Client: The target is the UPF0213 protein in the VLF1-GP41 intergenic region, from Alphabaculovirus.

Target sequence: MATTLYTNKVWCVYILRQDNGKLYTGITSNLNRRIKQHSNKQGAKCLRNATNLRLVYHSASAYDYNTAARMEYNLKRKCSKYFKLRLIKAKPLLLHKFLLANKL

Starting nanobody: EVQLVESGGGLVQPGGSLRLSCAASGFTIGPYAMAWYRQAPGKGRELVAGITSNGSPEYADSVKGRFTISRDNAKNTLYLQMNSLRPEDTAVYYCAAINDGLVYYGNLEHWGQGTLVTVSS

The two are predicted to dock like this:
């Protein structure tokens, strides 16, 4: 059975920091390409006017799409900026274990 | 030129052991998080074990207690000791260096070409 992109465990979760200090959480199966897209203002609409986007965290490229998307949702909807700053400082490779340890 | 070269794969019986090595050249592994991934035939690639730049290991649940990741920064080498091997551990094993720096450069991850581990009677 052929493995599709969405069932391959090649997805990671990443966090960008904008000039104003706001954090953006995303997922991708190709981090280098996605970060280049954000730098060229071809990424998410909410970032098209942002300048000096900086990659401040990425997980290991270790998740299928659904798992990465669930973690992205939890980070966007259930986590404070303070928690995300703790996450960025901790730099966990296995993000799902870090989130689980914090009941997320 | 940046390279990661895996070695130590082979054919082993269930219950056996293998030690994989990943030699890095063209860069120093010290500041990198390092990881082992595997890909079984017809399956997606999965993370097996990771180790932070300061030596803190993390493991997939399927290998916890059987596999040990370690690094020797002086030898610029990453290791995976695999004990109590099972047929489901059969896969190509890949070494990866993960740039966890905060400044974007071209490749944020470096990958080896893999070494085959076959666990069969």
């Amino acid at each position: 059975m052929a493995t599709t992109l969405y069932t391959n465990k090649v997805w990671c979760v990443y966090i960008l920091r904008q000039d104003n200090g706001k954090l953006y959480t995303g997922i991708t199966s190709n981090l280098n390409r996605r970060i280049k897209q954000h730098s060229n203002k071809q990424g998410a609409k909410c970032l098209r006017n942002a300048t000096n986007l900086r990659l401040v965290y990425h997980s290991a490229s270790a998740y299928d799409y659904n798992t990465a998307a669930r973690m992205e949702y939890n980070l966007k909807r259930k986590c404070s900026k303070y928690f995300k700053l703790r996450l960025i400082k901790a730099k966990p490779l296995l993000l799902h274990k870090f989130l689980l340890a914090n009941k997320l | 030129e940046v390279q990661l070269v895996e070695s130590g794969g082979g054919l082993v019986q269930p219950g056996g052991s293998l030690r994989l090595s990943c030699a890095a050249s063209g860069f120093t592994i010290g500041p990198y998080a390092m990881a082992w991934y595997r890909q079984a035939p017809g399956k997606g690639r999965e993370l097996v074990a990771g180790i932070t730049s300061n030596g803190s290991p993390e493991y997939a649940d399927s290998v916890k207690g059987r596999f040990t990741i370690s690094r020797d920064n002086a030898k610029n080498t990453l290791y995976l000791q695999m004990n109590s091997l099972r047929p489901e551990d059969t896969a190509v094993y890949y070494c990866a260096a993960i740039n966890d720096g905060l400044v974007y450069y071209g490749n944020l991850e470096h990958w080896g070409q893999g070494t085959l581990v076959t666990v069969s009677s």

Consultant: All structures and effects here are computed predictions, not laboratory measurements.

Client: What does Glu58Arg/Asp100Ser/Leu102Phe in the nanobody do?

Consultant: It is predicted to destabilize the complex greatly. Originally, Glu58 in CDR2 hydrogen-bonds to the backbone of target Leu93 and Leu94, while Asp100 in CDR3 rests against target Lys91. The mutant has no reliable pose. Arginine probably cannot replace glutamate as a hydrogen-bond acceptor, though any of the replacements could contribute.

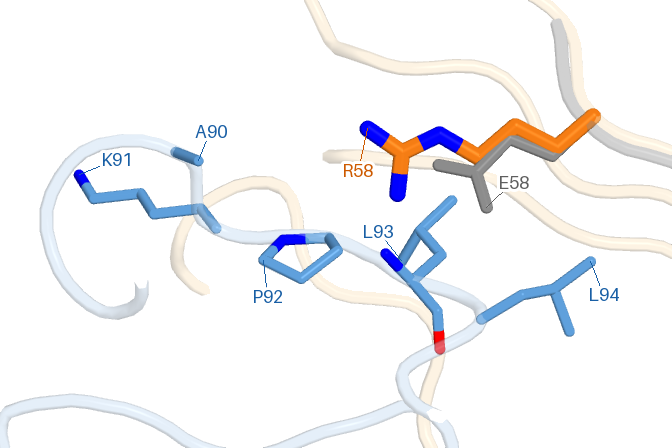
Glu58Arg overlaid on the earlier pose, with the old side chain gray, the new one orange and target Lys91, Leu93 and Leu94 blue. Dashes in these pictures mark polar contacts in a single prediction; a bond that most other predictions lack is treated as absent in the text.

Client: And Glu58Asp/Asn99Ser?

Consultant: The predicted effect is neutral. The shorter Asp58 loses the backbone bonds but forms a salt bridge with target Lys97, which binder Asp61 gives up. Position 99 bonds to target His58 through its own backbone, so serine preserves that link.

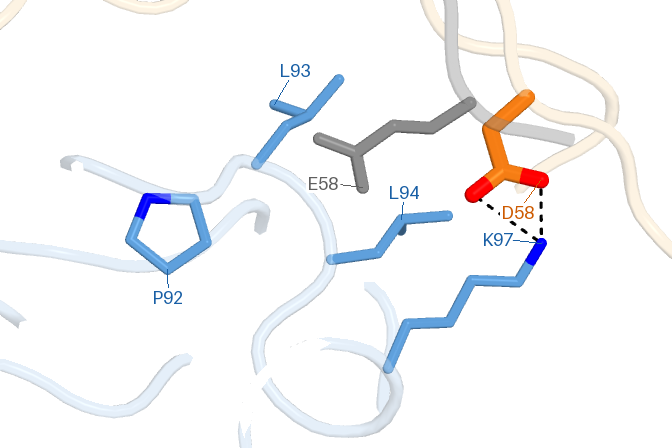
Glu58Asp with target Leu93, Leu94 and Lys97.

Client: What about Gly101Tyr/Gly106Gln?

Consultant: Predicted stability hardly changes. These CDR3 glycines only graze target Leu55 and Asn32, respectively, and neither larger side chain finds a lasting partner.

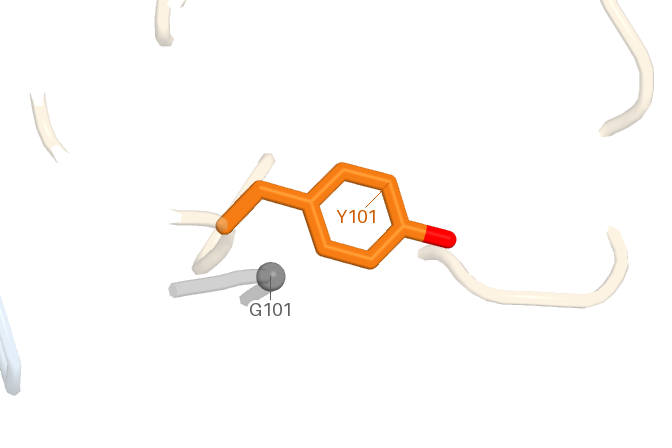
Gly101Tyr, with no target residue near enough to draw.

Client: How does Glu58Leu/Asp100Asn/Leu102Met fare?

Consultant: Its predicted effect is negative. Leucine's side chain cannot make Glu58's hydrogen bonds, and asparagine removes a charge beside target Lys91. Either may matter, but the mutant's placement is too uncertain to tell.

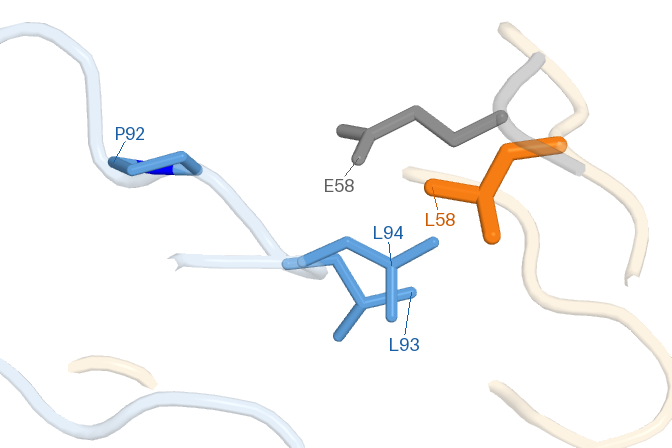
Glu58Leu beside target Pro92, Leu93 and Leu94.

Client: And Thr52Arg/Glu58Tyr/Tyr104Phe?

Consultant: This is predicted to destabilize the complex, leaving no dependable pose. Binder Thr52 and Tyr104 have no persistent contacts to lose, so suspicion falls on removing Glu58, although a bulky, charged Arg52 could also interfere.

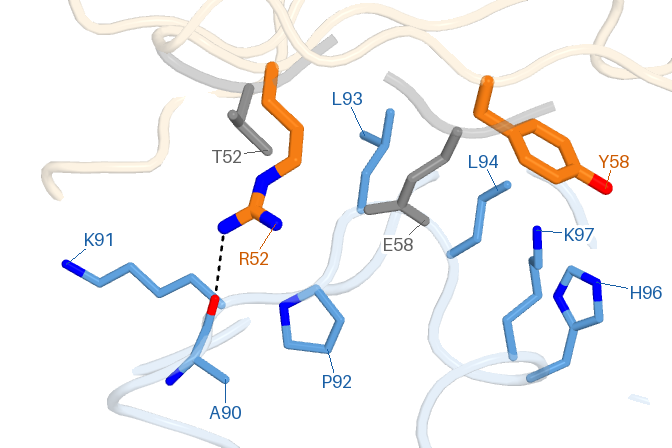
Glu58Tyr and Thr52Arg with target Lys91, Leu93, Leu94 and Lys97.

Client: What happens with Leu102Phe/Leu108Asp?

Consultant: The predicted effect is negative. Leu108 in CDR3 lies against target Leu31 and Leu55, and its backbone bonds to target Asn32. The new contacts are unclear, but a charged aspartate probably suits that hydrophobic patch poorly.

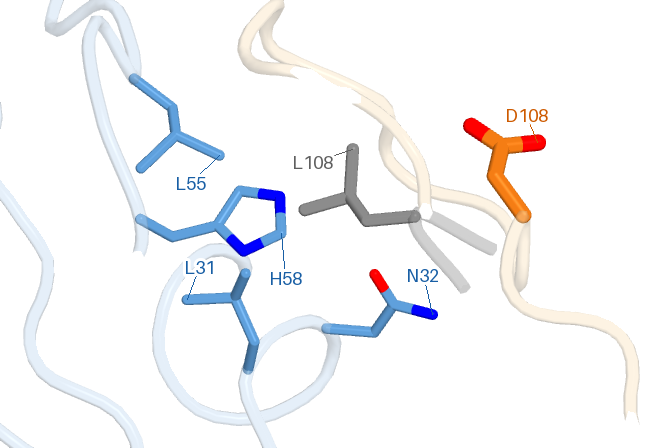
Leu108Asp with target Leu31, Asn32 and Leu55.

Client: And Gly50Tyr/Glu58Ile/Tyr59Ser?

Consultant: Strong destabilization is predicted, without a trustworthy pose. Glu58's hydrogen-bonding group disappears, and tyrosine may crowd the spot where Gly50 skims target Leu93. Tyr59 bonds to target Lys97 through its backbone, making serine's role harder to judge.

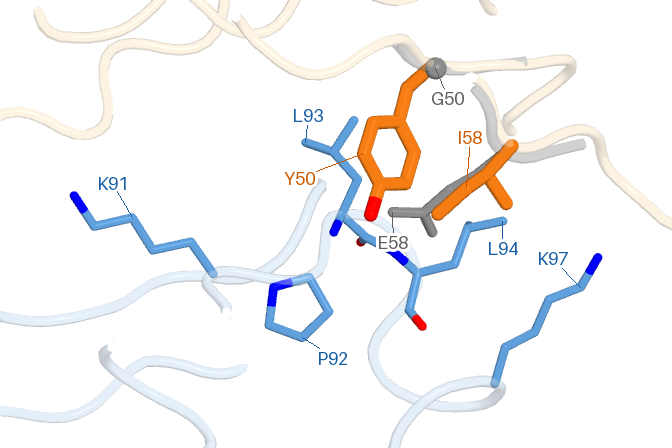
Glu58Ile and Gly50Tyr overlaid on the earlier pose, with target Leu93, Leu94 and Lys97.

Client: What about Gly50Glu/Thr52Val/Tyr104Gly?

Consultant: The predicted effect is strongly negative, and the mutant cannot be placed reliably. Glu50 may force bulk and charge against target Leu93, or Gly104 may loosen CDR3. The sparse original contacts don't settle it.

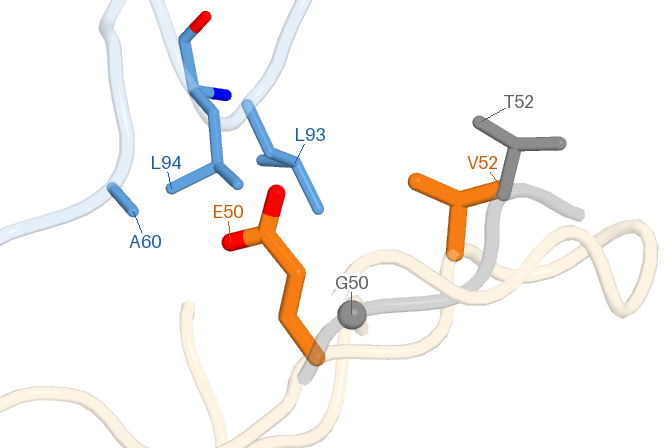
Gly50Glu and Thr52Val with target Ala60, Leu93 and Leu94.

Client: And Glu58Ile/Tyr104Phe?

Consultant: It is predicted to destabilize the complex severely, with no clear pose. Since Tyr104 has no stable partner and loses only a hydroxyl, exchanging Glu58's hydrogen bonds for a branched hydrophobic side chain is the likelier cause.

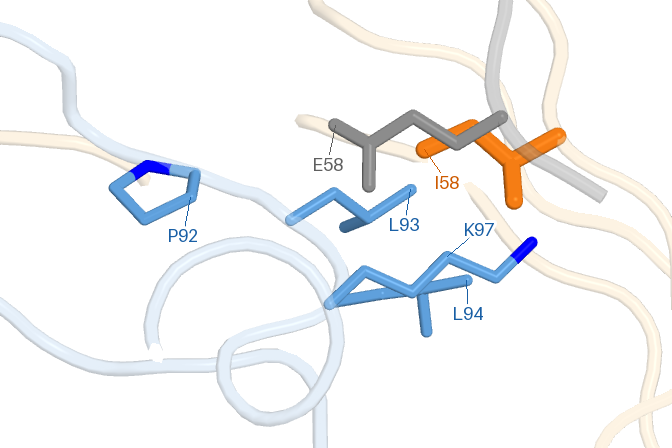
Glu58Ile with target Leu93, Leu94 and Lys97.

Client: How about Ala33Asp/Asn99Leu/Tyr104Trp?

Consultant: A large negative effect is predicted. Ala33 in CDR1 sits against target Leu93, where aspartate may be costly to bury. Leu99 could also disturb the backbone bond to target His58, but no convincing pose supports either explanation.

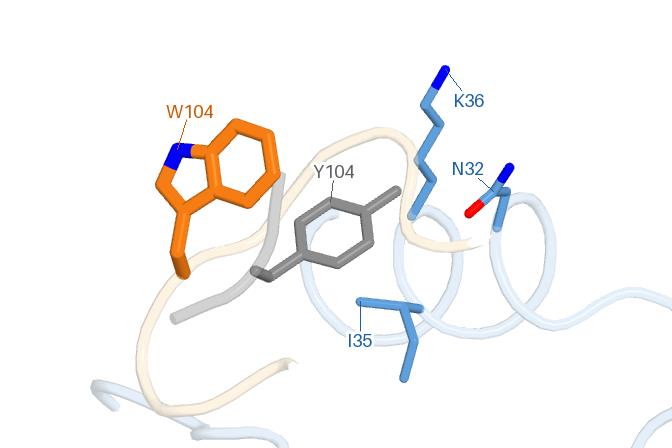
Tyr104Trp with target Asn32, Ile35 and Lys36.

Client: And Leu102Ser/Tyr104Met?

Consultant: Predicted stability stays about level. Leu102 only brushes target Lys91, and neither new residue holds a contact, suggesting little is at stake here in this pose. Binder Leu108 gains packing against target Asn32 without evident benefit.

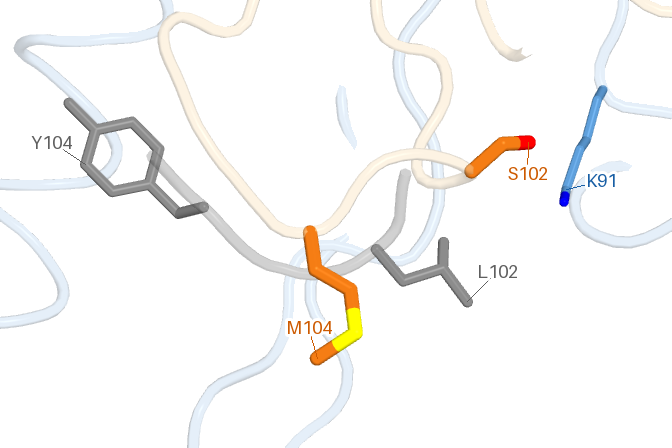
Leu102Ser and Tyr104Met with target Lys91, the old binder overlaid on the new pose.

Client: What does Tyr104Val/Leu108Val do?

Consultant: It is predicted to destabilize the complex greatly, leaving the pose uncertain. Valine is hydrophobic but may be too short to reach target Leu31 and Leu55 as Leu108 does. A contribution from Val104 remains possible.

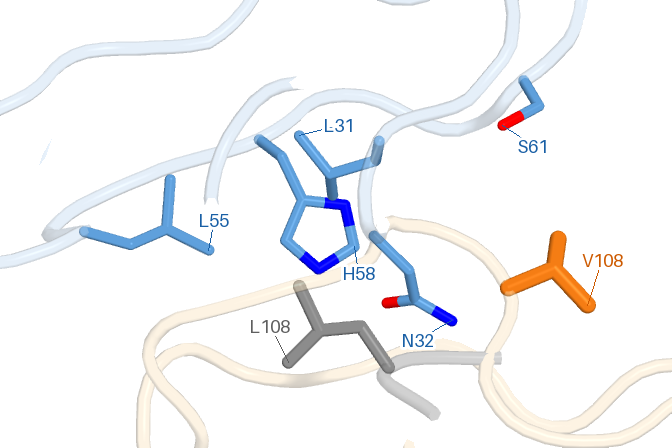
Leu108Val overlaid on the earlier pose, with target Leu31, Asn32 and Leu55.

Client: And Gly106Ser/Asn107Asp?

Consultant: The predicted effect is neutral. Both original residues merely skim target Asn32. Asp107 still does, while Ser106 has no regular contact, consistent with a tolerant edge of the interface.

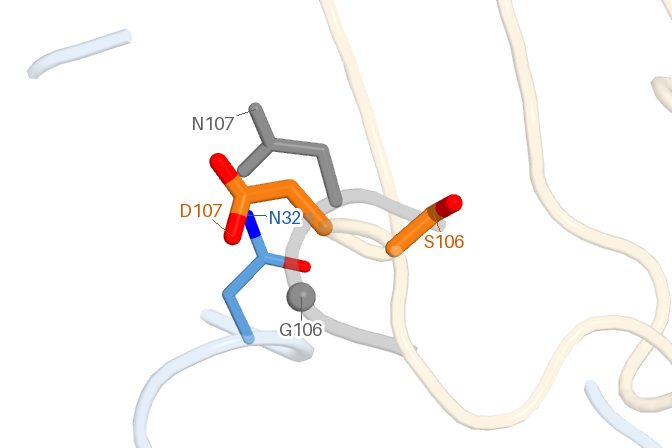
Asn107Asp and Gly106Ser with target Asn32.

Client: What about Ile51Met/Glu58Tyr/Leu108Ser?

Consultant: Its predicted effect is strongly negative, with no credible pose. Ile51 hardly meets the target, so the likelier explanation is losing both Glu58's hydrogen bonds and Leu108's hydrophobic packing, which a small, polar serine is unlikely to reproduce.

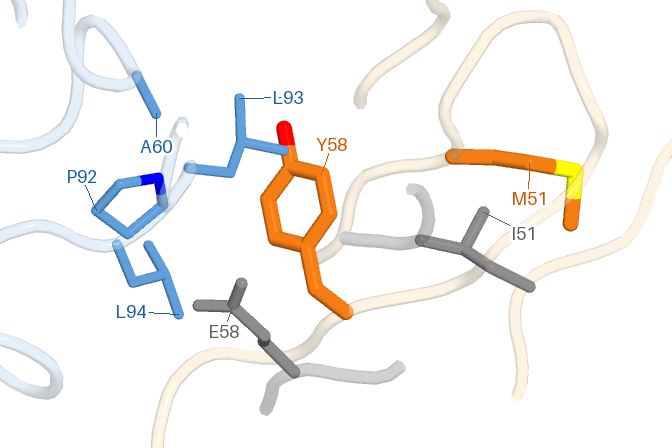
Glu58Tyr and Ile51Met with target Ala60, Leu93 and Leu94.

Client: And Tyr104Arg/Gly106Pro/Leu108Phe?

Consultant: Predicted stability is essentially unchanged. Phe108 keeps leucine's contacts and adds packing against target Asn32 and Ile35, so a ring fits. Binder Glu58 loses its bond to target Leu93, perhaps offsetting that gain, while Arg104 and Pro106 make no lasting contact. The starting nanobody remains the working design.

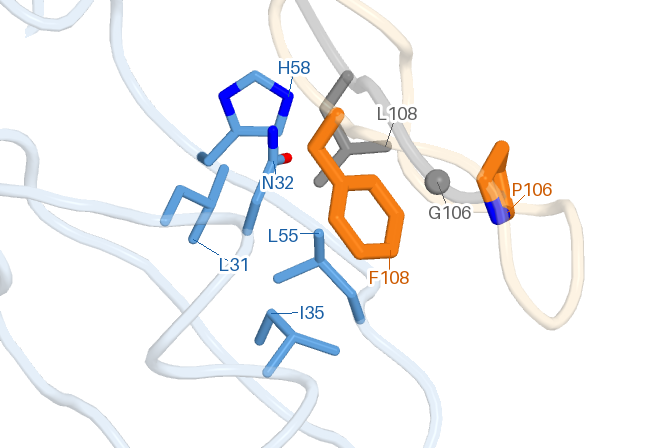
Leu108Phe and Gly106Pro with target Leu31, Asn32, Ile35 and Leu55.

Client: How does Asp100His/Gly101Leu/Leu108Tyr fare?

Consultant: It is predicted to stabilize the complex greatly and becomes the working design. Tyr108 retains leucine's contacts and reaches target Ile35. His100 lies against target Leu93 as well as Lys91, which binder Leu101 grazes.

The pose also shifts. Binder Leu102 now meets target Leu55 and His58, Glu58 trades its bonds to the target backbone for a salt bridge with target Lys97, and Tyr59 loses its bond to that lysine. Broader CDR3 packing plausibly explains the gain, but no single replacement can take the credit.

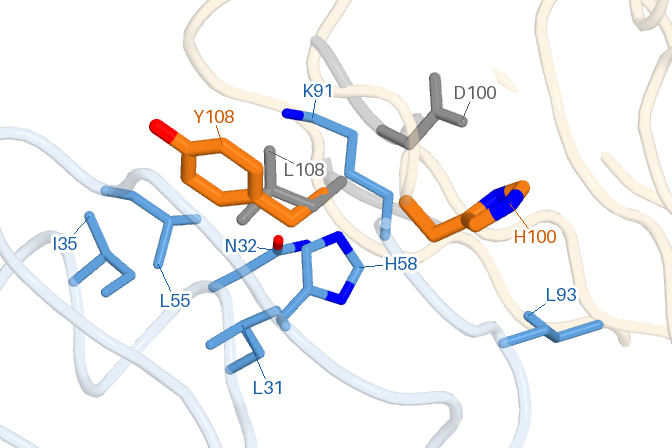
Leu108Tyr and Asp100His with target Leu31, Ile35, Leu55, Lys91 and Leu93.

Client: And Glu58Phe/Asn99Asp on that background?

Consultant: The predicted effect is positive, so both replacements join the working design. Phe58 gives up the salt bridge but covers target Leu93 as well as Leu94. Asp99 keeps the backbone bond to target His58, although binder Leu102 loses contact with that histidine.

Earlier mutants with hydrophobic residues at 58 fare poorly. Here Glu58's bonds to the target backbone are already gone, which may make a ring against two leucines a worthwhile trade. Asp99 could contribute too.

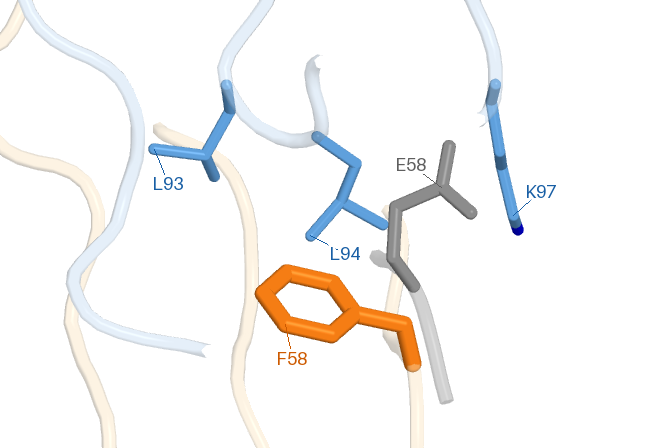
Glu58Phe with target Leu93, Leu94 and Lys97.

Client: What about Ala33Leu/Ile98Phe/Tyr108Asp?

Consultant: Severe destabilization is predicted, and the pose becomes unreliable. Asp108 substitutes a charge for the ring against target Leu31, Ile35 and Leu55. The larger Leu33 and Phe98 may also crowd the area around target Leu93.

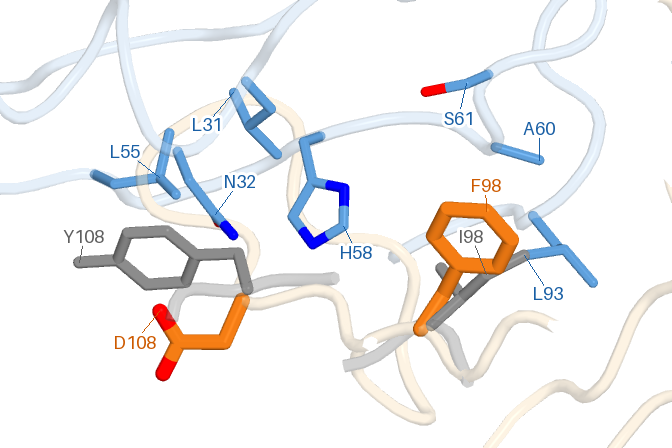
Tyr108Asp and Ile98Phe overlaid on the earlier pose, with target Leu31, Leu55, His58 and Leu93.

Client: And Phe58Leu/Leu102Val?

Consultant: The predicted effect is strongly negative. Leu58 still touches target Leu93 and Leu94, while Val102 keeps target Leu55 but loses Val56, which Leu102 reaches in the working design. Smaller side chains may fill these spaces less well, though such modest contact changes don't fully explain the drop.

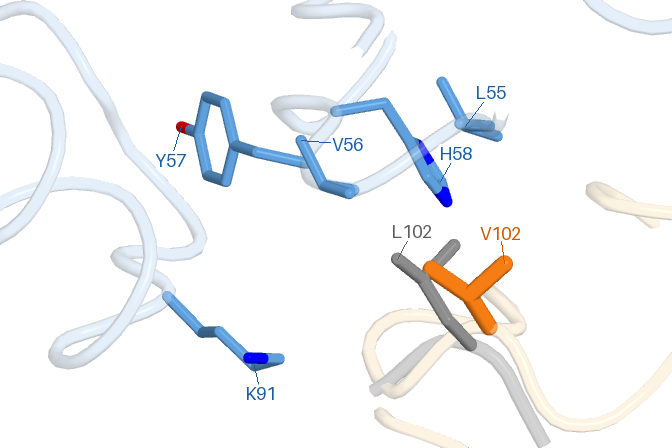
Leu102Val with target Leu55, Val56 and His58.

Client: Which design comes out best overall?

Consultant: The one carrying Glu58Phe/Asn99Asp/Asp100His/Gly101Leu/Leu108Tyr. Its complex is predicted to be far more stable than the starting one, with moderate confidence in the modelled interface.

Its sequence: EVQLVESGGGLVQPGGSLRLSCAASGFTIGPYAMAWYRQAPGKGRELVAGITSNGSPFYADSVKGRFTISRDNAKNTLYLQMNSLRPEDTAVYYCAAIDHLLVYYGNYEHWGQGTLVTVSS

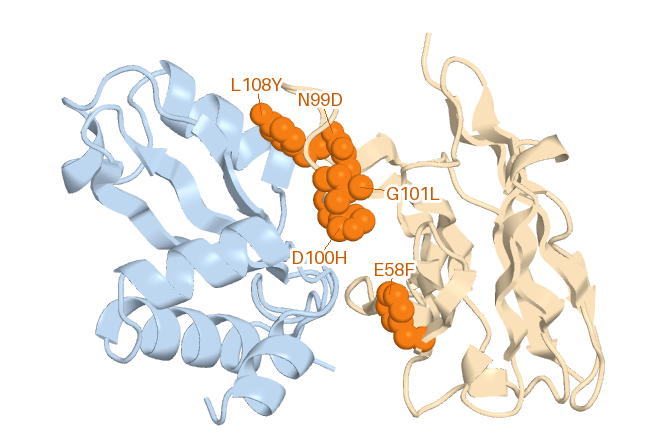
The whole final complex, with the target pale blue, the binder pale orange and side chains that differ from the start as orange spheres.

Client: So what does this target want from a binder?

Consultant: The predictions favor covering two hydrophobic patches. Target Leu31, Ile35 and Leu55 suit a large side chain at binder position 108, tyrosine in the best design, with Leu102 alongside on target Leu55 and Val56. Target Leu93 and Leu94 suit Phe58 once CDR3 is remodelled, supported by a small Ala33 and His100, with Leu101 against target Lys91. The starting pose instead favors an acidic residue at 58.

Around these patches, the modelled binder uses backbone bonds from 99 to target His58 and from 108 and 109 to target Asn32, while Tyr37 and Glu109 bond to target Ser61. Binder positions 104 and 106 appear fairly tolerant.

The predictions argue against aspartate, serine or valine at 108, bulk or charge at 33 and 50, and shrinking 58 and 102 together. Each warning is an inference from combined replacements, and a position's preference can change when the pose does.